# Minibinder variants against a HutD family protein

The target is a HutD family protein from a Deltaproteobacteria bacterium.

Target sequence: MAREIERSTWRTQAWKNGLGVTHEIWREPDTEDFAVRVSLAEVTASGPFSQFPGYHRWTFFVGPASIKLGEVTLDEPGHHIWSPGTAPIHAELRGGPTRLLNVLARSDLIADYGETTSAVRFRFEVAQQRAWLYEPALVCDTAGCVWVAAKG

Starting binder sequence: MAKFSPREKRLLRQGFDFFVLNRPKIREAGEKRGEAMRELLEEFLAGQGQSLDSLPPEVREEFFRYMEELEEEIQ

Predicted starting complex, target first:
Amino acid sequence: MAREIERSTWRTQAWKNGLGVTHEIWREPDTEDFAVRVSLAEVTASGPFSQFPGYHRWTFFVGPASIKLGEVTLDEPGHHIWSPGTAPIHAELRGGPTRLLNVLARSDLIADYGETTSAVRFRFEVAQQRAWLYEPALVCDTAGCVWVAAKG
Amino acid sequence: MAKFSPREKRLLRQGFDFFVLNRPKIREAGEKRGEAMRELLEEFLAGQGQSLDSLPPEVREEFFRYMEELEEEIQ
């Protein structure tokens, strides 16, 4: 079954350092010790990323403004990096506020952008900024989307 | 890159970006930068649900070619 995670249900929190806002889209299980968490960050100033010991992090460009993460520039839809959640990443704004989609997951899940033959559990349409949950996981059209799936 | 599937191209690009993200760490390894790059590749692949052994040989070779180029650039 496919279900939209309506924007009105996203849980919004301002960052402690005042440099942005995070909209949490999906967390499973819905506890502090989650297996997966997807959030949309609105980055309004340069600064360091928070660290998440024990998690893998994928950070996807949503836009509109280019941003540097360390020496990597993100400036196109779907452009992203993977890092361990403890990686010391400094975000540098280049042309104004921007948005990034963050996926934090334990070791049994992966995230990517674009076409896949995998059955996905979650899909985020980058241009429309709409999110979809699949229970059970389903093979679907993921063009233009960030997705989350079990490791193959 | 033209000989790789779309999925393989994305994996290669993600891995190359991970090396760029960690370039300072590679530089700091000095004479051990080959070992540092190998460890980073294994870490990256594990994060993608892969290992060196599970990669198609041509994808593995492409990572090794990139690592040789990067090592030369850092010298």
């Amino acid at each position: 079954m496919a279900r939209e995670i309506e924007r009105s249900t996203w849980r919004t929190q301002a960052w402690k350092n005042g440099l942005g806002v995070t909209h949490e889209i999906w967390r499973e299980p819905d506890t502090e010790d989650f297996a997966v968490r997807v959030s949309l960050a609105e980055v309004t100033a340069s600064g360091p990323f928070s660290q998440f010991p024990g998690y893998h992090r994928w950070t996807f460009f949503v836009g509109p403004a280019s941003i540097k993460l360390g020496e990597v520039t993100l400036d196109e839809p779907g452009h992203h990096i993977w890092s361990p959640g403890t990686a010391p990443i400094h975000a540098e704004l280049r042309g104004g506020p921007t948005r990034l989609l963050n996926v934090l997951a334990r070791s049994d899940l992966i995230a990517d952008y674009g076409e896949t033959t995998s059955a996905v559990r979650f899909r985020f349409e980058v241009a429309q900024q709409r999110a979809w949950l699949y229970e059970p996981a389903l093979v679907c059209d993921t063009a233009g989307c960030v997705w989350v799936a079990a490791k193959g | 890159m033209a000989k790789f599937s779309p999925r393989e191209k994305r994996l290669l690009r993600q891995g190359f970006d991970f090396f760029v993200l960690n370039r300072p760490k590679i530089r700091e390894a000095g004479e051990k930068r080959g070992e540092a790059m190998r460890e980073l590749l294994e870490e990256f692949l594990a994060g993608q649900g892969q290992s060196l052994d599970s990669l198609p040989p041509e994808v593995r070779e492409e990572f090794f070619r990139y690592m040789e180029e990067l090592e030369e650039e850092i010298q």

All complexes described here are computer models, and the binding outcomes are predicted from them rather than measured.

## Helices 1 and 2 along the target's strands and loops

R10K is flagged for a predicted loss of affinity. In the starting binder, R10 on helix 1 forms a salt bridge with target D112 and hydrogen bonds to the backbone of target Y113 and E115. The lysine variant cannot be placed reliably. Lysine keeps the charge, but its single amine probably cannot serve as many partners as arginine's broad guanidinium group. The starting binder remains the working design.

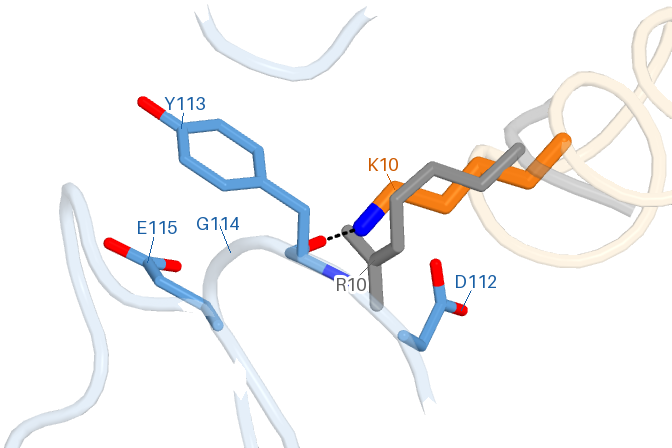
R10K near target D112, Y113 and E115, with the old side chain in gray, the new one in orange and target residues in blue. Only one of the repeated predictions is pictured each time, with dashes for its possible hydrogen bonds; the text goes by what most predictions agree on, which may be fewer bonds.

After A46E, the binder is expected to hold the target about as tightly as the working design does. A46, on helix 2, hydrogen bonds through its backbone to target K151, whereas the glutamate makes no lasting contact. That bond appears dispensable, and the added charge brings no evident benefit. A46 stays.

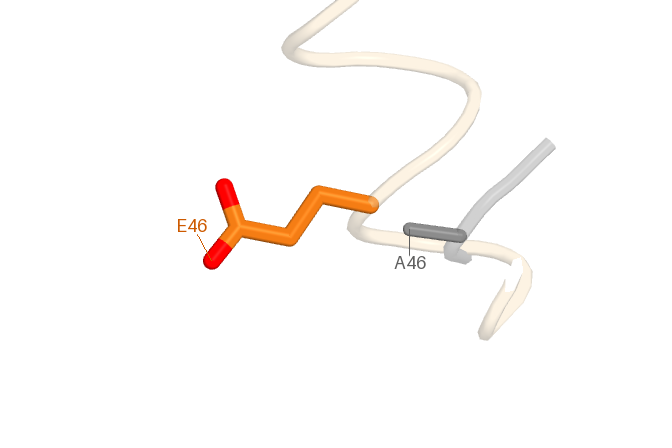
A46E, with no target residue near enough to draw.

For V20Y, predicted binding worsens sharply. V20 on helix 1 rests against target E71 and V72, where a loop meets a strand. With tyrosine, the model finds no convincing arrangement of the complex. A spot that suits a short, branched side chain may lack room for a phenol ring, and valine is kept.

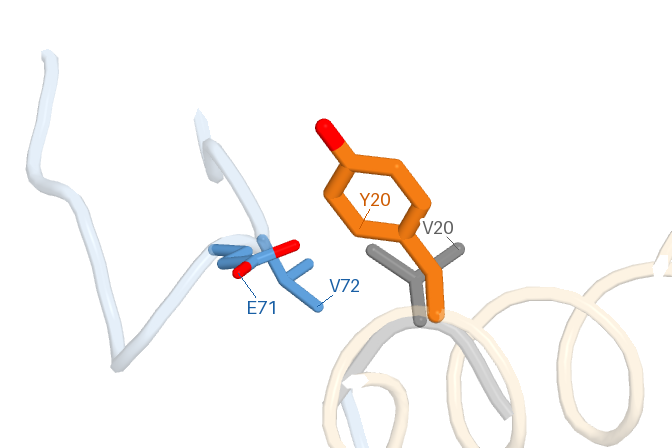
V20Y superimposed on the earlier design's pose, beside target E71 and V72.

R7E+E43R draws a flag for lower predicted affinity. Binder R7 on helix 1 only grazes target T116 and T117, while binder E43 on helix 2 lies against target W82. The variant's pose is uncertain, and either charge reversal could be responsible. Neither is carried forward.

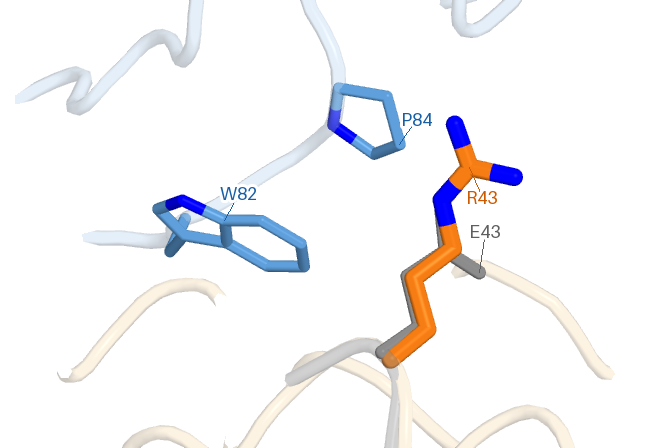
E43R beside target W82 and P84.

## Helix 3 and the middle of helix 1

With E58A, the modelled grip on the target is about the same as the working design's. This helix 3 position has no regular target contact as either glutamate or alanine. Elsewhere, binder D17 loses its hydrogen bond to target H79, apparently at little cost. The working design is unchanged.

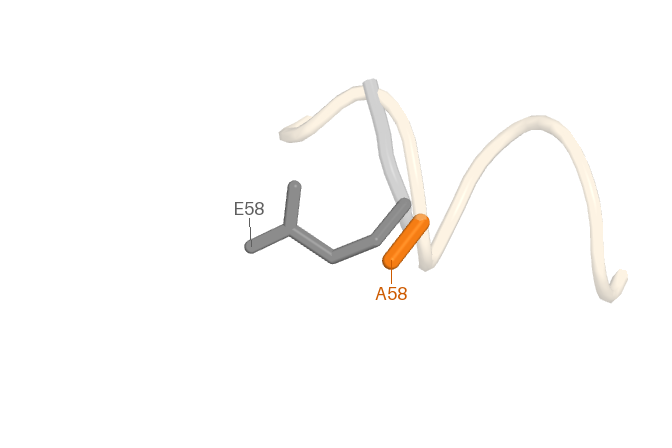
E58A, with no target residue within drawing range.

For D17L, predicted binding holds. D17 on helix 1 sits against target V72 and hydrogen bonds to target H79; leucine only brushes target V72, H80 and I81. The backbone of binder G47 gains a hydrogen bond to target H56. Meanwhile, binder R10 and Q14 lose their bonds to target Y113 and D112, respectively, and binder E43 comes off target W82. The interface seems to rearrange without net benefit, and D17 stays.

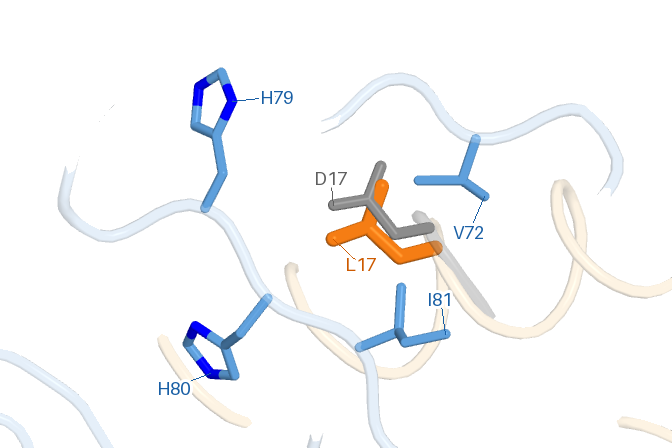
D17L among target V72, H79, H80 and I81.

## The face around target H80, I81 and W82

F18M+E43M is flagged for a large predicted drop in affinity. Binder F18 on helix 1 covers target W82, S83 and P84, and binder E43 also meets W82. The double methionine variant yields no dependable pose. Trading a flat ring for a flexible chain could weaken packing on this strand, but the two effects cannot be separated. Both mutations are dropped.

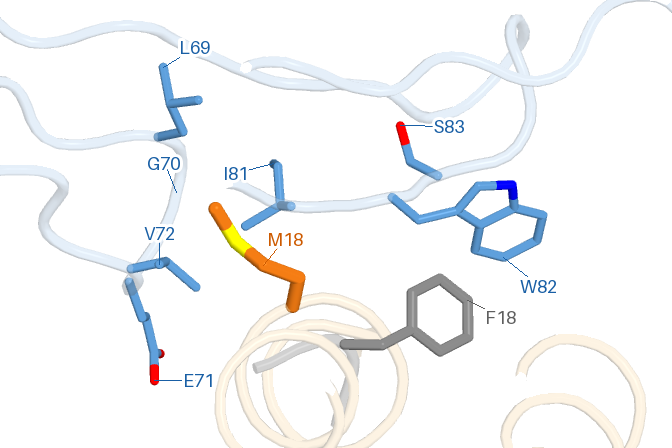
F18M overlaid on the earlier design's pose, near target I81, W82 and S83.

After L21G+Q48K, the binder is predicted to hold on far more loosely than the working design. L21 on helix 1 nestles against target I81 and I89, and Q48 on helix 2 lightly touches target W58, W82 and I110. The variant's placement is unresolved. Glycine removes a hydrophobic side chain and tends to destabilize helices, while lysine brings charge to a largely nonpolar patch. Either could hurt, and neither is kept.

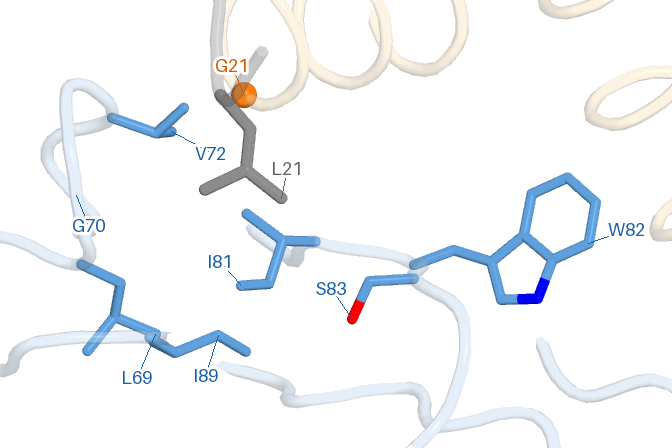
L21G near target L69, V72, I81 and I89.

For Q14T, predicted binding improves greatly. Q14 on helix 1 leans on target H80 and hydrogen bonds to both H80 and target D112. Threonine keeps a bond to H80, gives up D112 and packs against target I81. Binder R10 now also lies along target Y113, and binder R13 gains packing and a hydrogen bond with target H79, though binder R23 stops packing against target E71. A short side chain offering both a hydroxyl and a methyl group plausibly lets the helix seat better. Q14T enters the working design.

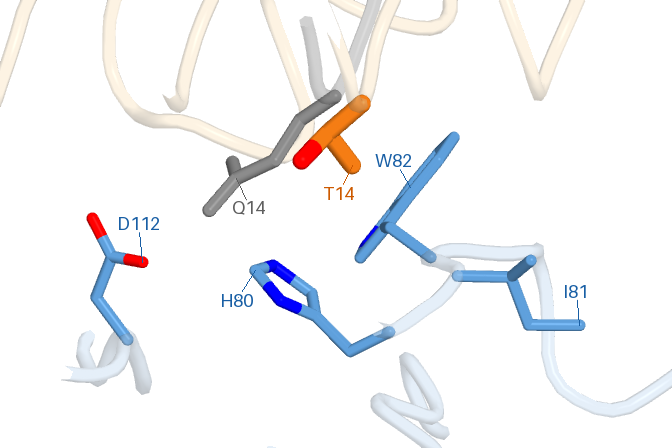
Q14T beside target H80, I81, W82 and D112.

R10A+L21F raises a flag for a steep loss of predicted affinity. Binder A10 hardly reaches target D112, leaving arginine's salt bridge, backbone bonds and packing unreplaced. Binder L21, which touches target V72 and I81 in the working design, gives way to a ring against target L69, I81 and I89. Binder R13 loses target H79, while binder T14 and R23 gain packing on target H80 and E71, respectively. Losing R10 is a likely cost, given R10K, but phenylalanine may contribute too. The pair is discarded.

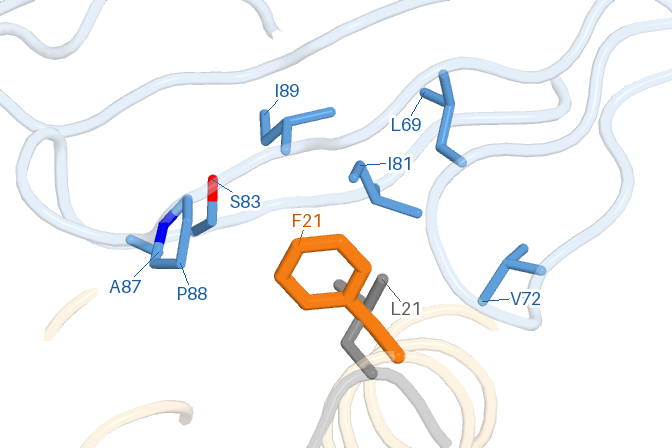
L21F among target L69, V72, I81 and I89.

With L21Y alone, the computed hold on the target is much looser than the working design's. Tyrosine leaves target V72, packs against target L69, G70, I81 and I89, and hydrogen bonds to the backbone of target P88 and I89. Binder T14 also gains packing on target H80. These added contacts do not explain the loss. Both aromatic replacements abandon V72, so leucine's size and shape may simply fit better. L21 stays.

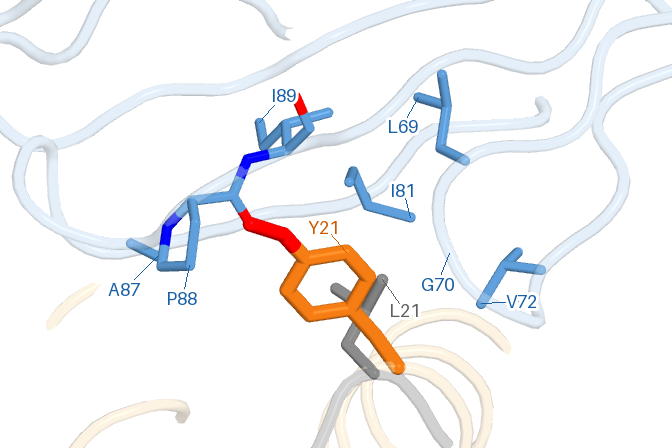
L21Y near target L69, G70, V72, I81, P88 and I89.

For F18Y, predicted binding improves. In the working design, binder F18 lies on target W82 and P84, and tyrosine extends that contact to target S83. No new hydrogen bond appears, so the gain may come from fuller coverage of the strand by a ring that remains flat and aromatic. F18Y joins Q14T in the working design.

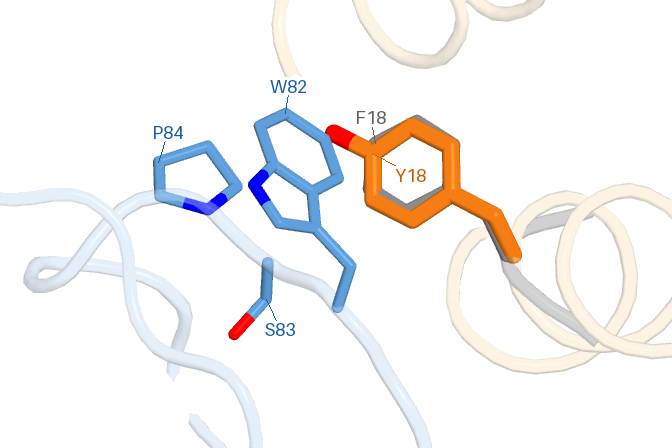
F18Y against target W82, S83 and P84.

## Helix 3 and the end of helix 2

E62R is flagged as probably neutral for predicted affinity. Neither side chain at this helix 3 position engages the target consistently, which may be why reversing the charge matters so little. As with E58A, binder D17 loses its hydrogen bond to target H79 without an evident penalty. E62 is retained.

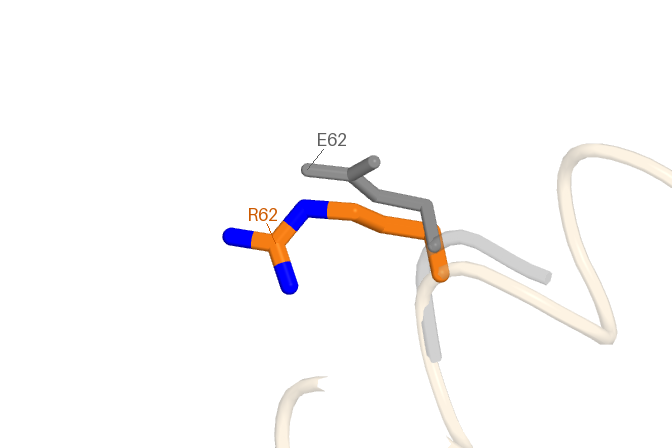
E62R, with no target residue close enough to show.

After Q48N+I74L, the binder is expected to hold on more tightly than the working design does. Binder Q48 only skims target W58, W82 and I110. Asparagine, one methylene shorter, hydrogen bonds to W58 and packs against W82. Binder position 74, on helix 3, has no persistent target contact before or after. The contacts point toward N48, but I74L could act through the binder's own fold, and neither is tested alone. Both enter the working design.

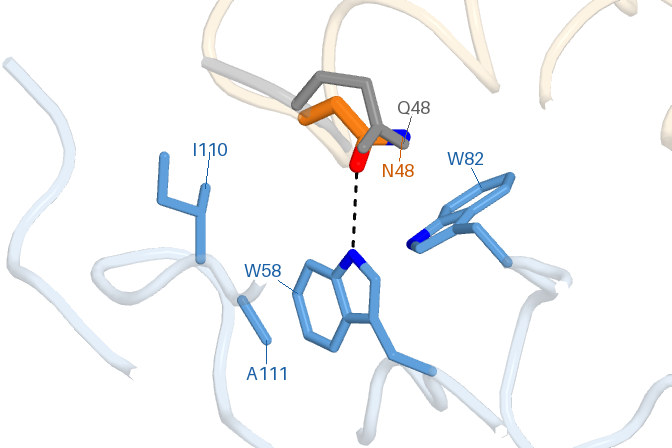
Q48N beside target W58, W82, I110 and A111.

For G49Q, predicted binding deteriorates badly. G49 sits in the binder loop after helix 2, in slight contact with target I110 and K151. The glutamine variant cannot be positioned with confidence. Glycine may permit a backbone turn that other residues resist, or there may be no space for a side chain. G49 stays.

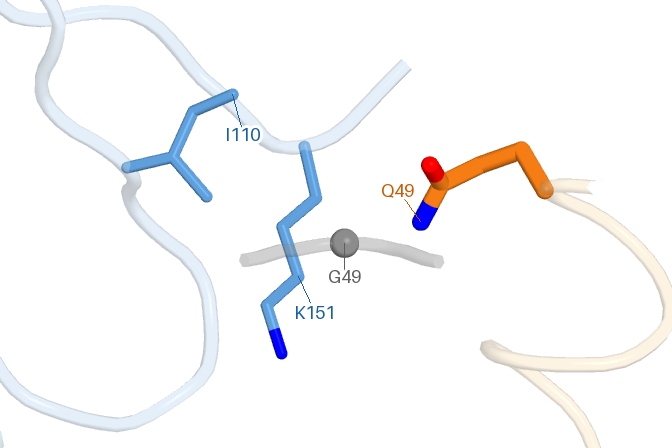
G49Q laid over the earlier design's pose, near target I110 and K151.

## The contacts with target H80 and the two tryptophans

T14S+E43R carries a flag for a large fall in predicted affinity. Binder T14 hydrogen bonds to target H80 and packs against target I81, while binder E43 rests on target W82. No trustworthy pose emerges for the variant. Serine keeps the hydroxyl but lacks the methyl that probably meets I81. However, E43R also appears in an earlier weakened variant, so serine cannot be singled out. Neither mutation is adopted.

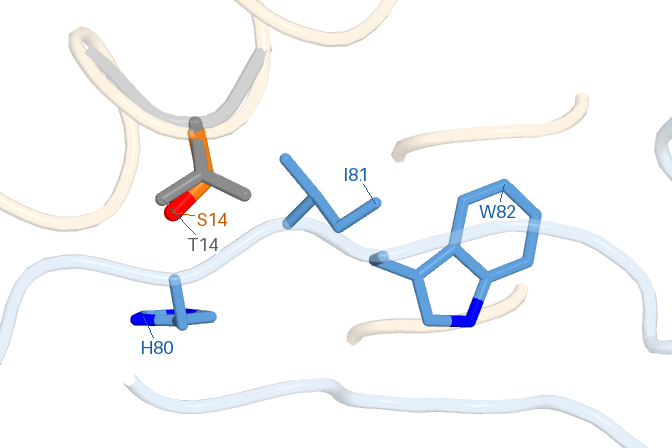
T14S superimposed on the earlier design's pose, beside target H80, I81 and W82.

With R7A+N48F, the modelled hold is far weaker than the working design's. Binder R7 has glancing contacts with target I110, D112, T116, S118 and W147, which alanine gives up. Binder F48 packs against target W58 and W82 but cannot make asparagine's hydrogen bond. Binder T14 slips off target I81, although binder R23 gains packing and a salt bridge with target E71. The bulky ring may shift the binder, or R7 may matter more than its light contacts suggest. Both mutations are set aside.

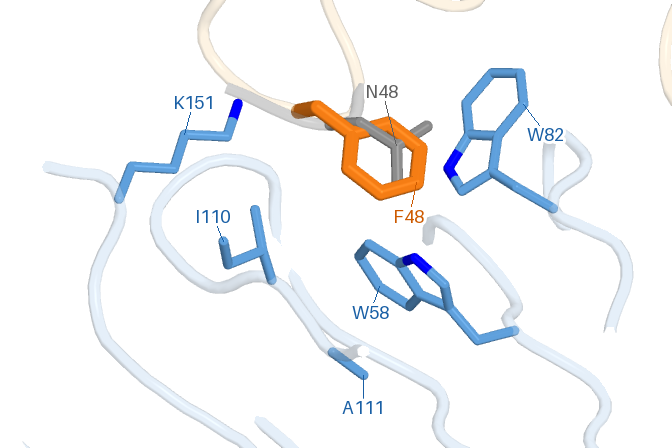
N48F near target W58, W82, I110 and K151.

For T14D, predicted binding becomes much worse. Aspartate still hydrogen bonds to target H80, but packs there instead of on target I81 and brings its negative charge close to target D112. Binder R13 loses target H79, and binder L21 moves from target V72 toward I89, while binder E43 picks up target P84. Charge repulsion and the missing methyl contact probably both contribute. T14 is kept.

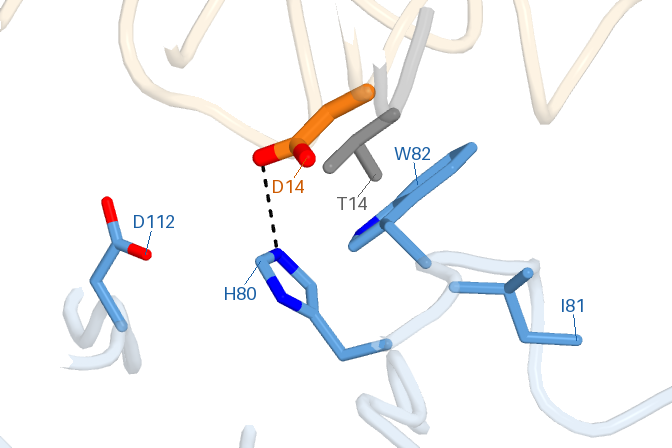
T14D beside target H80, I81, W82 and D112.

## What the target asks of a binder

The best design overall carries Q14T+F18Y+Q48N+I74L. Its interface is modelled with confidence, and it is predicted to bind far better than the starting binder.

Final binder sequence: MAKFSPREKRLLRTGFDYFVLNRPKIREAGEKRGEAMRELLEEFLAGNGQSLDSLPPEVREEFFRYMEELEEELQ

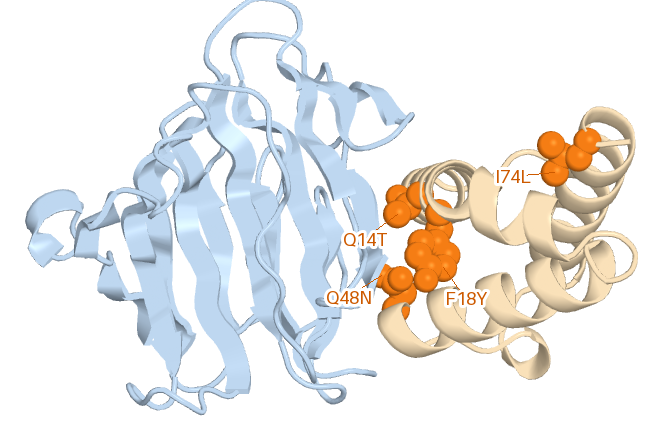
The whole final complex, with the target in pale blue, the binder in pale orange and side chains that differ from the start as orange spheres.

The predictions favor a binder whose helix 1 follows the target strand from H80 to P84. Binder position 10 is best served by arginine, which pairs with target D112 and engages Y113. Position 14 favors threonine, small and uncharged, bonding to target H80 and packing against I81. Position 18 favors an aromatic ring over target W82 to P84, with tyrosine ahead of phenylalanine. Compact aliphatic residues, V20 and L21, suit the surface around target V72 and I81. Binder R13 adds contact with target H79 and a salt bridge to E76, though it is never mutated.

On helix 2, binder E43, F44 and N48 gather around target W82, and the short amide of N48 bonds to target W58. The predictions favor keeping this group and the glycine that follows, although positions 43 and 48 are only changed in pairs and F44 is untested.

The models argue against lysine at binder position 10, negative charge at 14, bulky rings at 20 or 21 and glutamine at 49. Positions 17, 46, 58 and 62 tolerate the substitutions tried without gaining from them. Extra contacts alone do not ensure better predicted binding here: the favored side chains are those that appear to fit while leaving their neighbors well seated.